A leucine, the second of an adjacent pair in a loop running into basic residues, was the landmark of this site on an RNA-binding S4 domain-containing protein. The binder was a 120-residue nanobody. All structures and binding effects described here were computed rather than measured.

Target sequence: MPETKKIKINTEYIKLDQLLKFAGLTMTGGEAKTAVASGSVMVNGAPCLLRGKKIRAGDTVSYNGVVIEVISQ

Starting nanobody: QVQLQESGGGLVQAGGSLRLSCAASGSISSNDVMGWYRQAPGKQRELVAHSIEGEPPVYADSVKGRFTISRDNAKNTVYLQMNSLKPEDTAVYYCNAQRLTESGDADSYWGQGTQVTVSS

A model of the two together, with the target as the first chain:
Amino acid sequence: MPETKKIKINTEYIKLDQLLKFAGLTMTGGEAKTAVASGSVMVNGAPCLLRGKKIRAGDTVSYNGVVIEVISQ
Amino acid sequence: QVQLQESGGGLVQAGGSLRLSCAASGSISSNDVMGWYRQAPGKQRELVAHSIEGEPPVYADSVKGRFTISRDNAKNTVYLQMNSLKPEDTAVYYCNAQRLTESGDADSYWGQGTQVTVSS
């Protein structure tokens, strides 16, 4: 069963690896890099290997059974 | 736009080897993430290996030491050398390219897949 979180950002975007840390899905930048590289991170329902992808309000990111909905402040 | 075409799949006995090729019809940038995924019947598609120029390749744990990804940018081609094949490697293998655009979006391109069947 997926756990769902809404994450507010006060900027136009946040990079995918930064989002994983910011939302607490990973504890370190190295862990976030590894998570993206593993092919287990989904952005808007598709696997994403690009840790620099800009994530904006309205995007959905999932990893390790957790779904993040990114929203604006 | 990039179109990807896999080749080199087939039937092979356990312990054997196959080399998959993925030819790209468009230009492949050194910044593109090139990779191989596979999907066995009844299972989700899983990452096998990927390569970005200038970084070490990444492999799924189940294939480390047996599979090697390489790329030939002059030929716009990515290869997957598969050694010591096991029946559990049986799957359709898909080539994938992911490109970060200038606007920060991700473009993703998939091939049609090539079947690999490893008999015991």

Numbering is sequential along each chain, not by an antibody scheme. The landmark, target Leu50, touched binder Val33, Gln98 and Leu100. Binder His50 hydrogen-bonded to the backbone of target Ala37 in a nearby helix, while the binder's CDR3 loop reached along target Gly52 to Arg56. Every mutation was made in the binder, on the best design so far, called the reference.

## Mutant 1: Ile52→Asp

With Ile52→Asp in CDR2, the complex was predicted to form less readily. Neither side chain held a steady contact with the target, so the contacts left the loss unexplained. The starting design remained the reference.

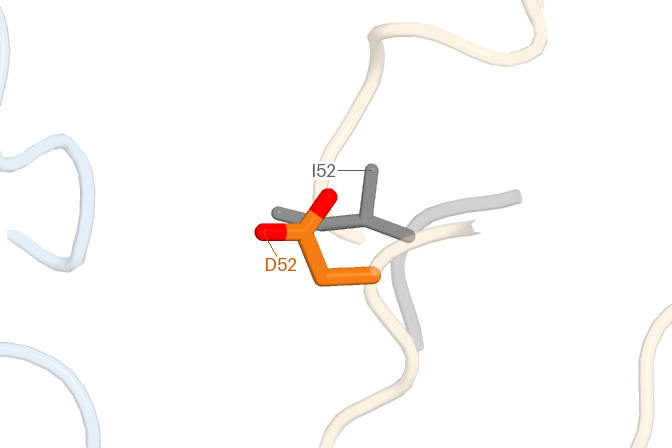
Ile52→Asp, with no target residue near enough to draw; close-ups show old side chains in gray, new ones in orange and target residues in blue. The close-ups each come from a single predicted structure, whose polar contacts are dashed; the discussion ignores those that don't recur across predictions.

## Mutant 2: Ile52→Asp and Val58→Ile

Ile52→Asp with Val58→Ile, both in CDR2, appeared to make the binder less potent in the prediction. Val58 had rested against target Ala37, but the mutant could not be placed reliably, leaving its contacts unknown. Since Asp52 had already fared worse alone, Ile58 could not be blamed. Both were dropped.

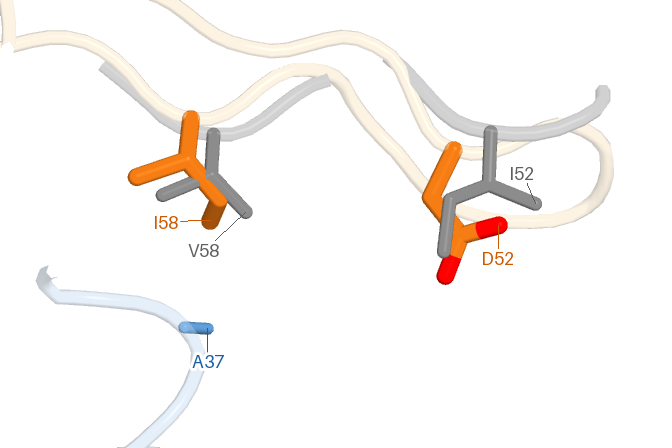
Val58→Ile and Ile52→Asp, with target Ala37.

## Mutant 3: Arg99→Phe and Leu100→Gln

Predicted affinity after Arg99→Phe and Leu100→Gln in CDR3 was reduced. Position 99 only grazed target Leu50 either way. Leu100 had lain against target Leu50, Gly52 and Lys53, whereas Gln100 hydrogen-bonded to the Gly52 backbone. Binder Trp110 gained target Pro47, but binder Gly104 lost its backbone bond to target Lys54. One polar bond may have been a poor trade for nonpolar packing, though neither mutation was isolated. Neither was kept.

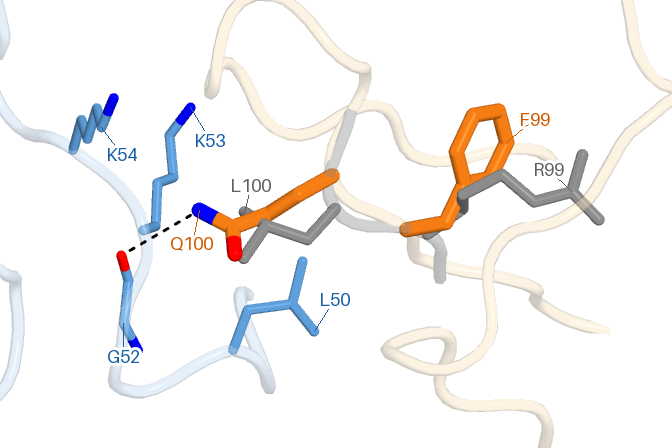
Leu100→Gln and Arg99→Phe, with target Leu50, Gly52, Lys53 and Lys54.

## Mutant 4: Ile52→Gln

Set against the reference, the Ile52→Gln variant showed superior predicted binding. Like isoleucine, glutamine made no lasting target contact. Elsewhere, binder Trp110 settled against target Pro47, and binder Asp105 lost its salt bridge to target Arg56. The benefit may have been indirect, but these shifts did not clearly explain it. This mutant became the reference.

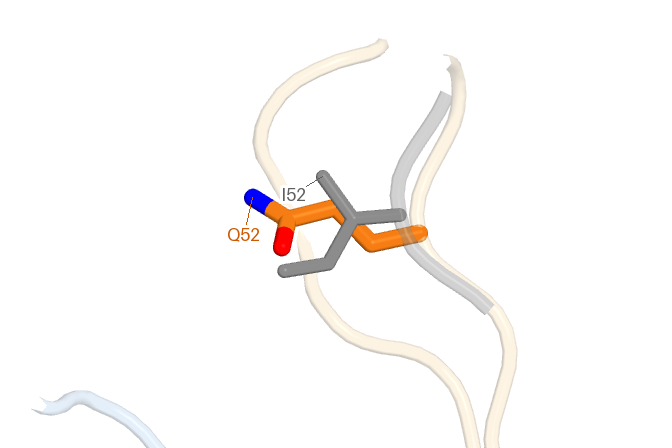
Ile52→Gln, with no target residue close enough to show.

## Mutant 5: Ala106→Ile

Ala106→Ile in CDR3 strongly disfavored binding in the model. Alanine had touched only target Lys53; isoleucine also reached Cys48 and Leu50, and binder Asp105 formed a salt bridge with Lys53. However, binder Leu47, Leu100 and Trp110 lost target Gly39, Lys53 and Pro47, respectively. The larger side chain may have won local contact by displacing the wider interface. It was discarded.

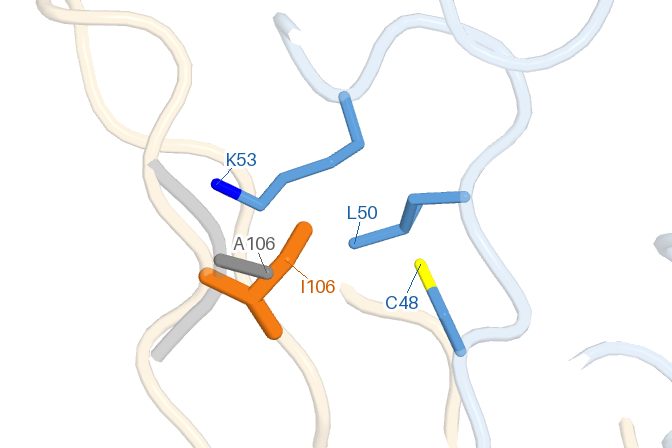
Ala106→Ile, with target Cys48, Leu50 and Lys53.

## Mutant 6: Ser29→Phe

With Ser29→Phe in CDR1, the complex was expected to form about as readily. Neither residue engaged the target steadily, so the added ring apparently had nothing there to pack against. Ser29 stayed.

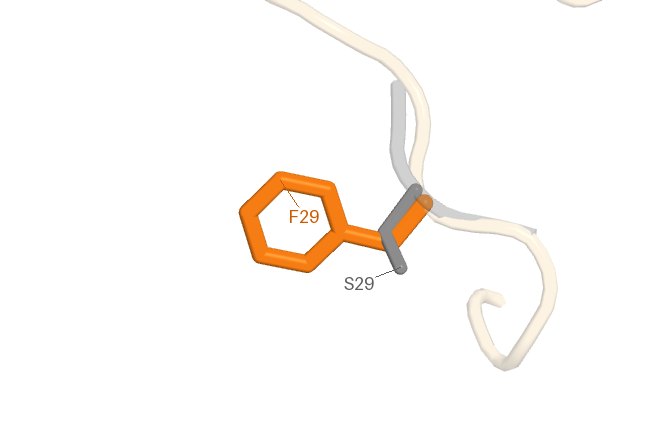
Ser29→Phe, with no target residue within drawing range.

## Mutant 7: Pro57→Leu and Ala106→Val

Pro57→Leu with Ala106→Val rendered the binder more potent, as modelled. Position 57, in CDR2, had no stable target contact before or after. Val106 added target Leu50 to alanine's contact with Lys53, while binder Leu100 let go of Lys53. Valine, one carbon smaller than isoleucine, may have filled the space without crowding it, although Leu57 could also have contributed. Both entered the reference.

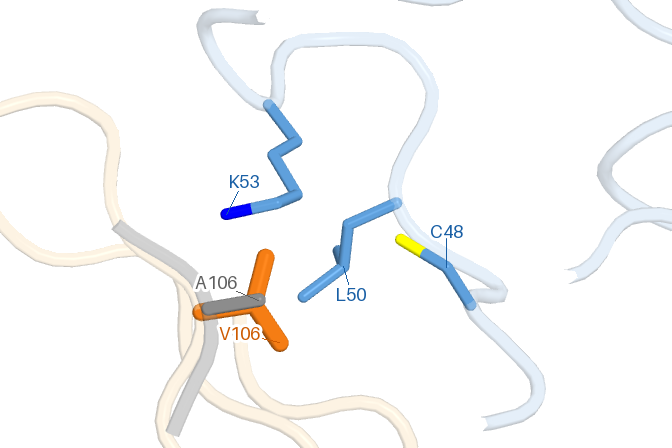
Ala106→Val, with target Cys48, Leu50 and Lys53.

## Mutant 8: Arg99→Lys and Gly104→Asn

Computed affinity after Arg99→Lys and Gly104→Asn in CDR3 was sharply reduced. Position 99 still only brushed target Leu50. Gly104 had bonded backbone to backbone with target Lys54; Asn104 lay against Lys54 and hydrogen-bonded to both it and Lys53. Binder Leu100 exchanged target Gly52 for Lys53, Val33 lost target Leu50, and Ser103 lost its backbone bond to target Arg56. Glycine permits backbone shapes that other residues resist, so replacing it may have distorted the loop, though Lys99 was not ruled out. The pair was rejected.

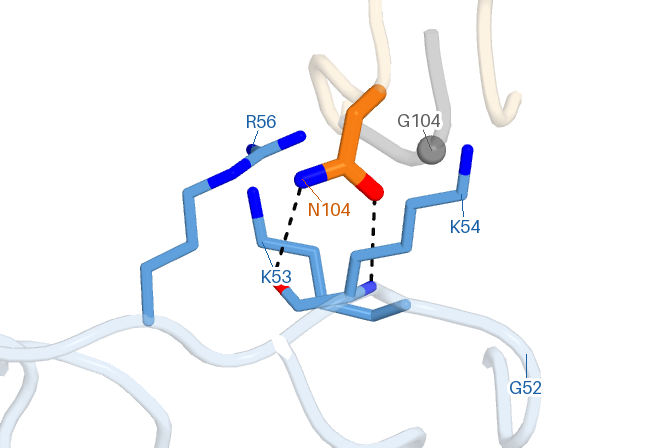
Gly104→Asn, with target Gly52, Lys53, Lys54 and Arg56.

## Mutant 9: Asn31→Phe

The Asn31→Phe variant was computed to bind better than the reference. This CDR1 position made no steady target contact with either side chain. Yet binder Asp32 and Gln52 now met target Leu50, and Gln52 hydrogen-bonded to the backbone of target Leu49. The ring plausibly acted indirectly, shifting how the neighboring loops sat around the leucines. Phe31 was carried forward.

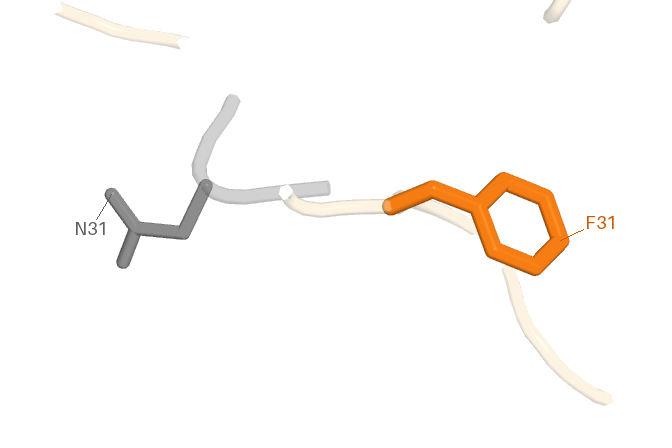
Asn31→Phe, with the old binder laid onto the new pose and no target residue near enough to draw.

## Mutant 10: Asp32→Tyr and Gly104→Asp

Asp32→Tyr in CDR1 with Gly104→Asp weighed heavily against predicted binding. Tyr32 gave up aspartate's contact with target Leu50. Asp104 kept the backbone bond to target Lys54 and added packing and a salt bridge there, while binder Leu100 gained target Leu50 and Lys53. But binder Gln52 lost both target leucines, and Ser103 again lost target Arg56. Favorable charge pairing apparently could not offset these losses, which could have come from either mutation. The reference stood.

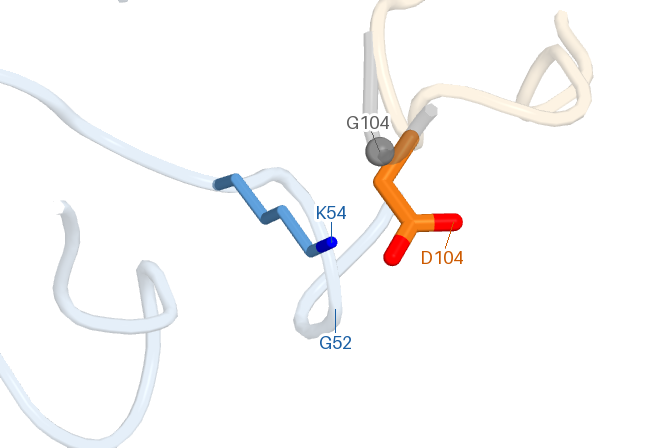
Gly104→Asp, with target Gly52 and Lys54.

## Mutant 11: Ser103→Asp

With Ser103→Asp in CDR3, the modelled complex formed about as readily. Both residues hydrogen-bonded to target Arg56 through their own backbone, which probably made the side chain matter little. The new charge formed no salt bridge, and Ser103 was retained.

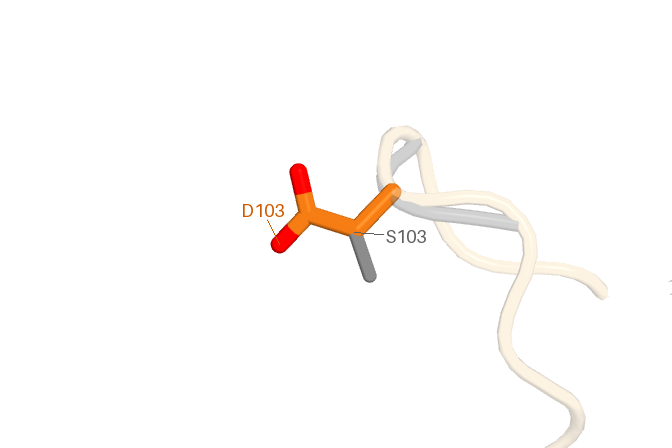
Ser103→Asp, with no target residue close enough to appear.

## Mutant 12: Asp105→Glu

Asp105→Glu in CDR3 left the binder about equally potent by prediction. Aspartate had only skimmed target Lys53, while the longer glutamate formed salt bridges with Lys53 and Arg56. Surface ion pairs often gain little, because they cost hydration and side-chain freedom, and that may have applied here. Asp105 stayed.

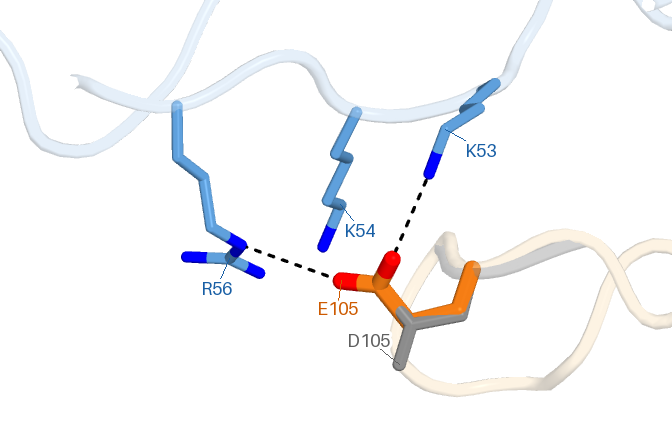
Asp105→Glu, with target Lys53, Lys54 and Arg56.

## Mutant 13: Gln52→Val

Expected affinity after Gln52→Val was greatly reduced. Glutamine had bonded to the target Leu49 backbone and lain against Leu50; valine, short and without a polar group, scarcely reached either. Binder Val106 gained target Cys48, but Leu47, Val58 and Gln98 lost target Gly39, Ala37 and Leu50, respectively. Glutamine's long, neutral amide may have helped seat the whole binder, and it was kept.

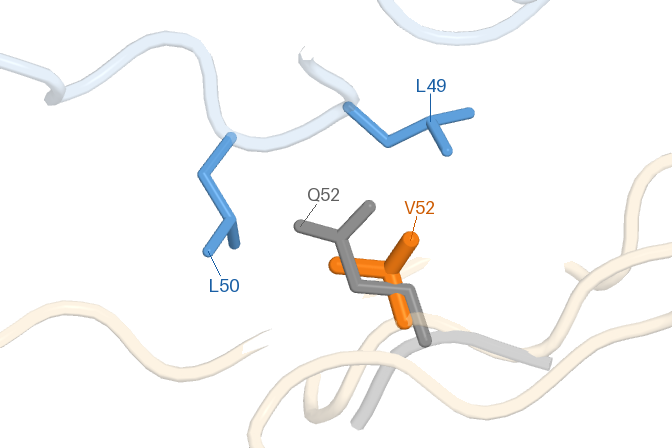
Gln52→Val, with target Leu49 and Leu50.

## Mutant 14: Leu100→Ile

Compared with the reference, the Leu100→Ile variant was essentially indistinguishable in predicted binding. Both isomers rested against target Gly52, and binder Val106 picked up target Cys48. Nonpolar bulk seemed to matter more here than where the chain branched. Leu100 remained.

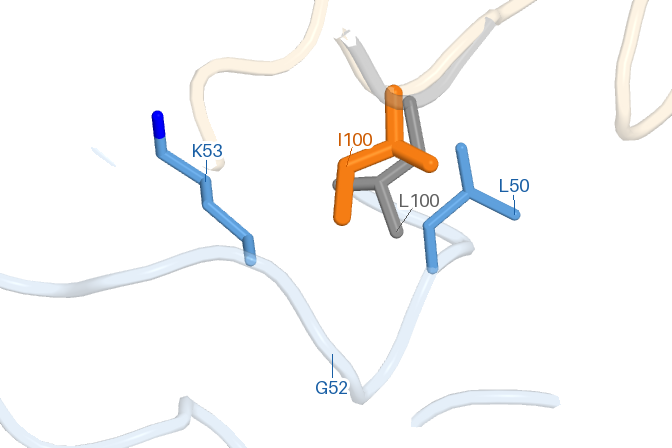
Leu100→Ile, with target Leu50, Gly52 and Lys53.

## Mutant 15: Gln52→Trp and Glu55→Val

Gln52→Trp with Glu55→Val in CDR2 strongly disfavored computed binding. Tryptophan touched target Ala37 and Leu50 but lacked glutamine's bond to Leu49, and binder Val58 lost Ala37. Val55 forfeited glutamate's salt bridge with target Lys33. Either lost polar link could have mattered, as could crowding by the ring. Neither mutation was adopted.

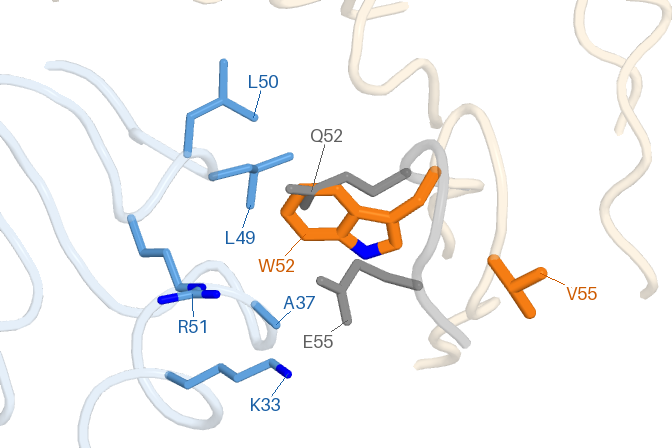
Gln52→Trp and Glu55→Val, with target Lys33, Ala37, Leu49, Leu50 and Arg51.

## Mutant 16: Gln52→Phe and Ser103→Glu

With Gln52→Phe and Ser103→Glu, the complex was predicted to form less readily. Phe52 preserved contact with target Leu50 but could not hydrogen-bond to Leu49, and binder Val58 again lost target Ala37. Glu103 kept the backbone bond to target Arg56. Because an acid at 103 had been tolerated earlier, Phe52 was the likelier cause, though it was not tested alone. The reference was unchanged.

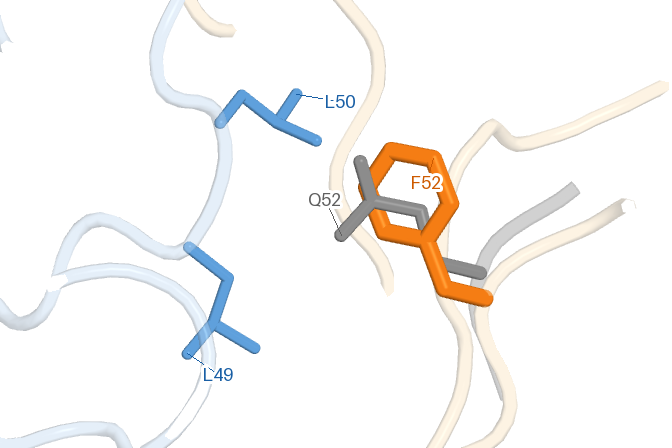
Gln52→Phe, with target Leu49 and Leu50.

## Mutant 17: Val33→Leu

Val33→Leu in CDR1 made the binder less potent in the model. Both side chains met target Leu49 and Leu50, and binder Tyr37 and Val106 gained target Leu49 and Cys48, respectively. However, binder Gln52 lost its bond to Leu49, and Leu47 lost target Gly39. The extra carbon may have nudged a snug interface out of alignment. Val33 was retained.

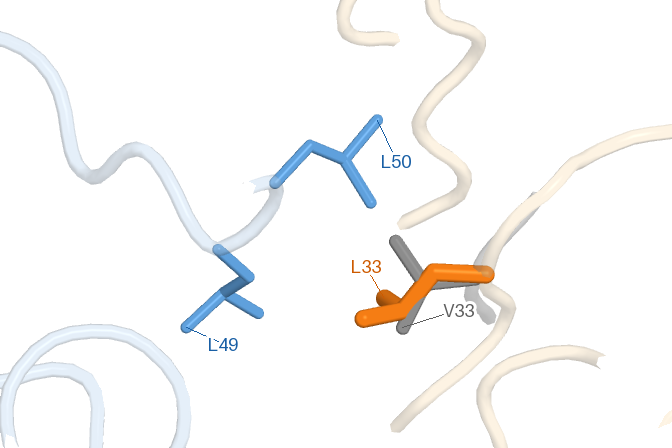
Val33→Leu, with target Leu49 and Leu50.

## The resulting design

The best design overall was mutant 9, carrying Asn31→Phe, Ile52→Gln, Pro57→Leu and Ala106→Val. Its predicted binding was far better than the starting nanobody's, and its interface was modelled with confidence.

Final nanobody: QVQLQESGGGLVQAGGSLRLSCAASGSISSFDVMGWYRQAPGKQRELVAHSQEGEPLVYADSVKGRFTISRDNAKNTVYLQMNSLKPEDTAVYYCNAQRLTESGDVDSYWGQGTQVTVSS

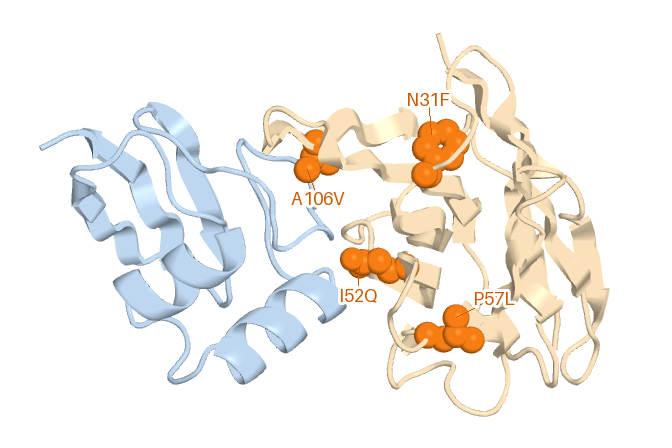
The whole final complex, with the target pale blue, the binder pale orange and side chains differing from the start as orange spheres.

## What the target wanted

The predictions favored a close fit around target Leu49 and Leu50, with compact valines at binder 33 and 106 and contact from binder Asp32. They also favored polar side chains that reached the target's backbone: Gln52 to target Leu49, Gln98 to target Pro47 and Leu49, and His50 to target Ala37. Of these, only position 52 was varied, and glutamine fared best. Binder Phe31 appeared to support this arrangement indirectly.

Along the basic stretch, the models favored leucine or isoleucine at binder 100 against target Gly52, and backbone bonds from binder 103 and Gly104 to target Arg56 and Lys54. At the edges, binder Tyr37 and Trp110 met target Pro47, Leu47 and Val58 met target Ala37 to Gly39, and Glu55 paired with target Lys33, though none was tested alone.

The predictions argued against leucine at binder 33, isoleucine at 106 and replacing Gln52. They also cautioned against replacing Gly104, although that was only tried alongside other mutations. Added acids and salt bridges near the target's basic residues brought no predicted gain, and new local contacts repeatedly counted for less than keeping the rest of the interface in place.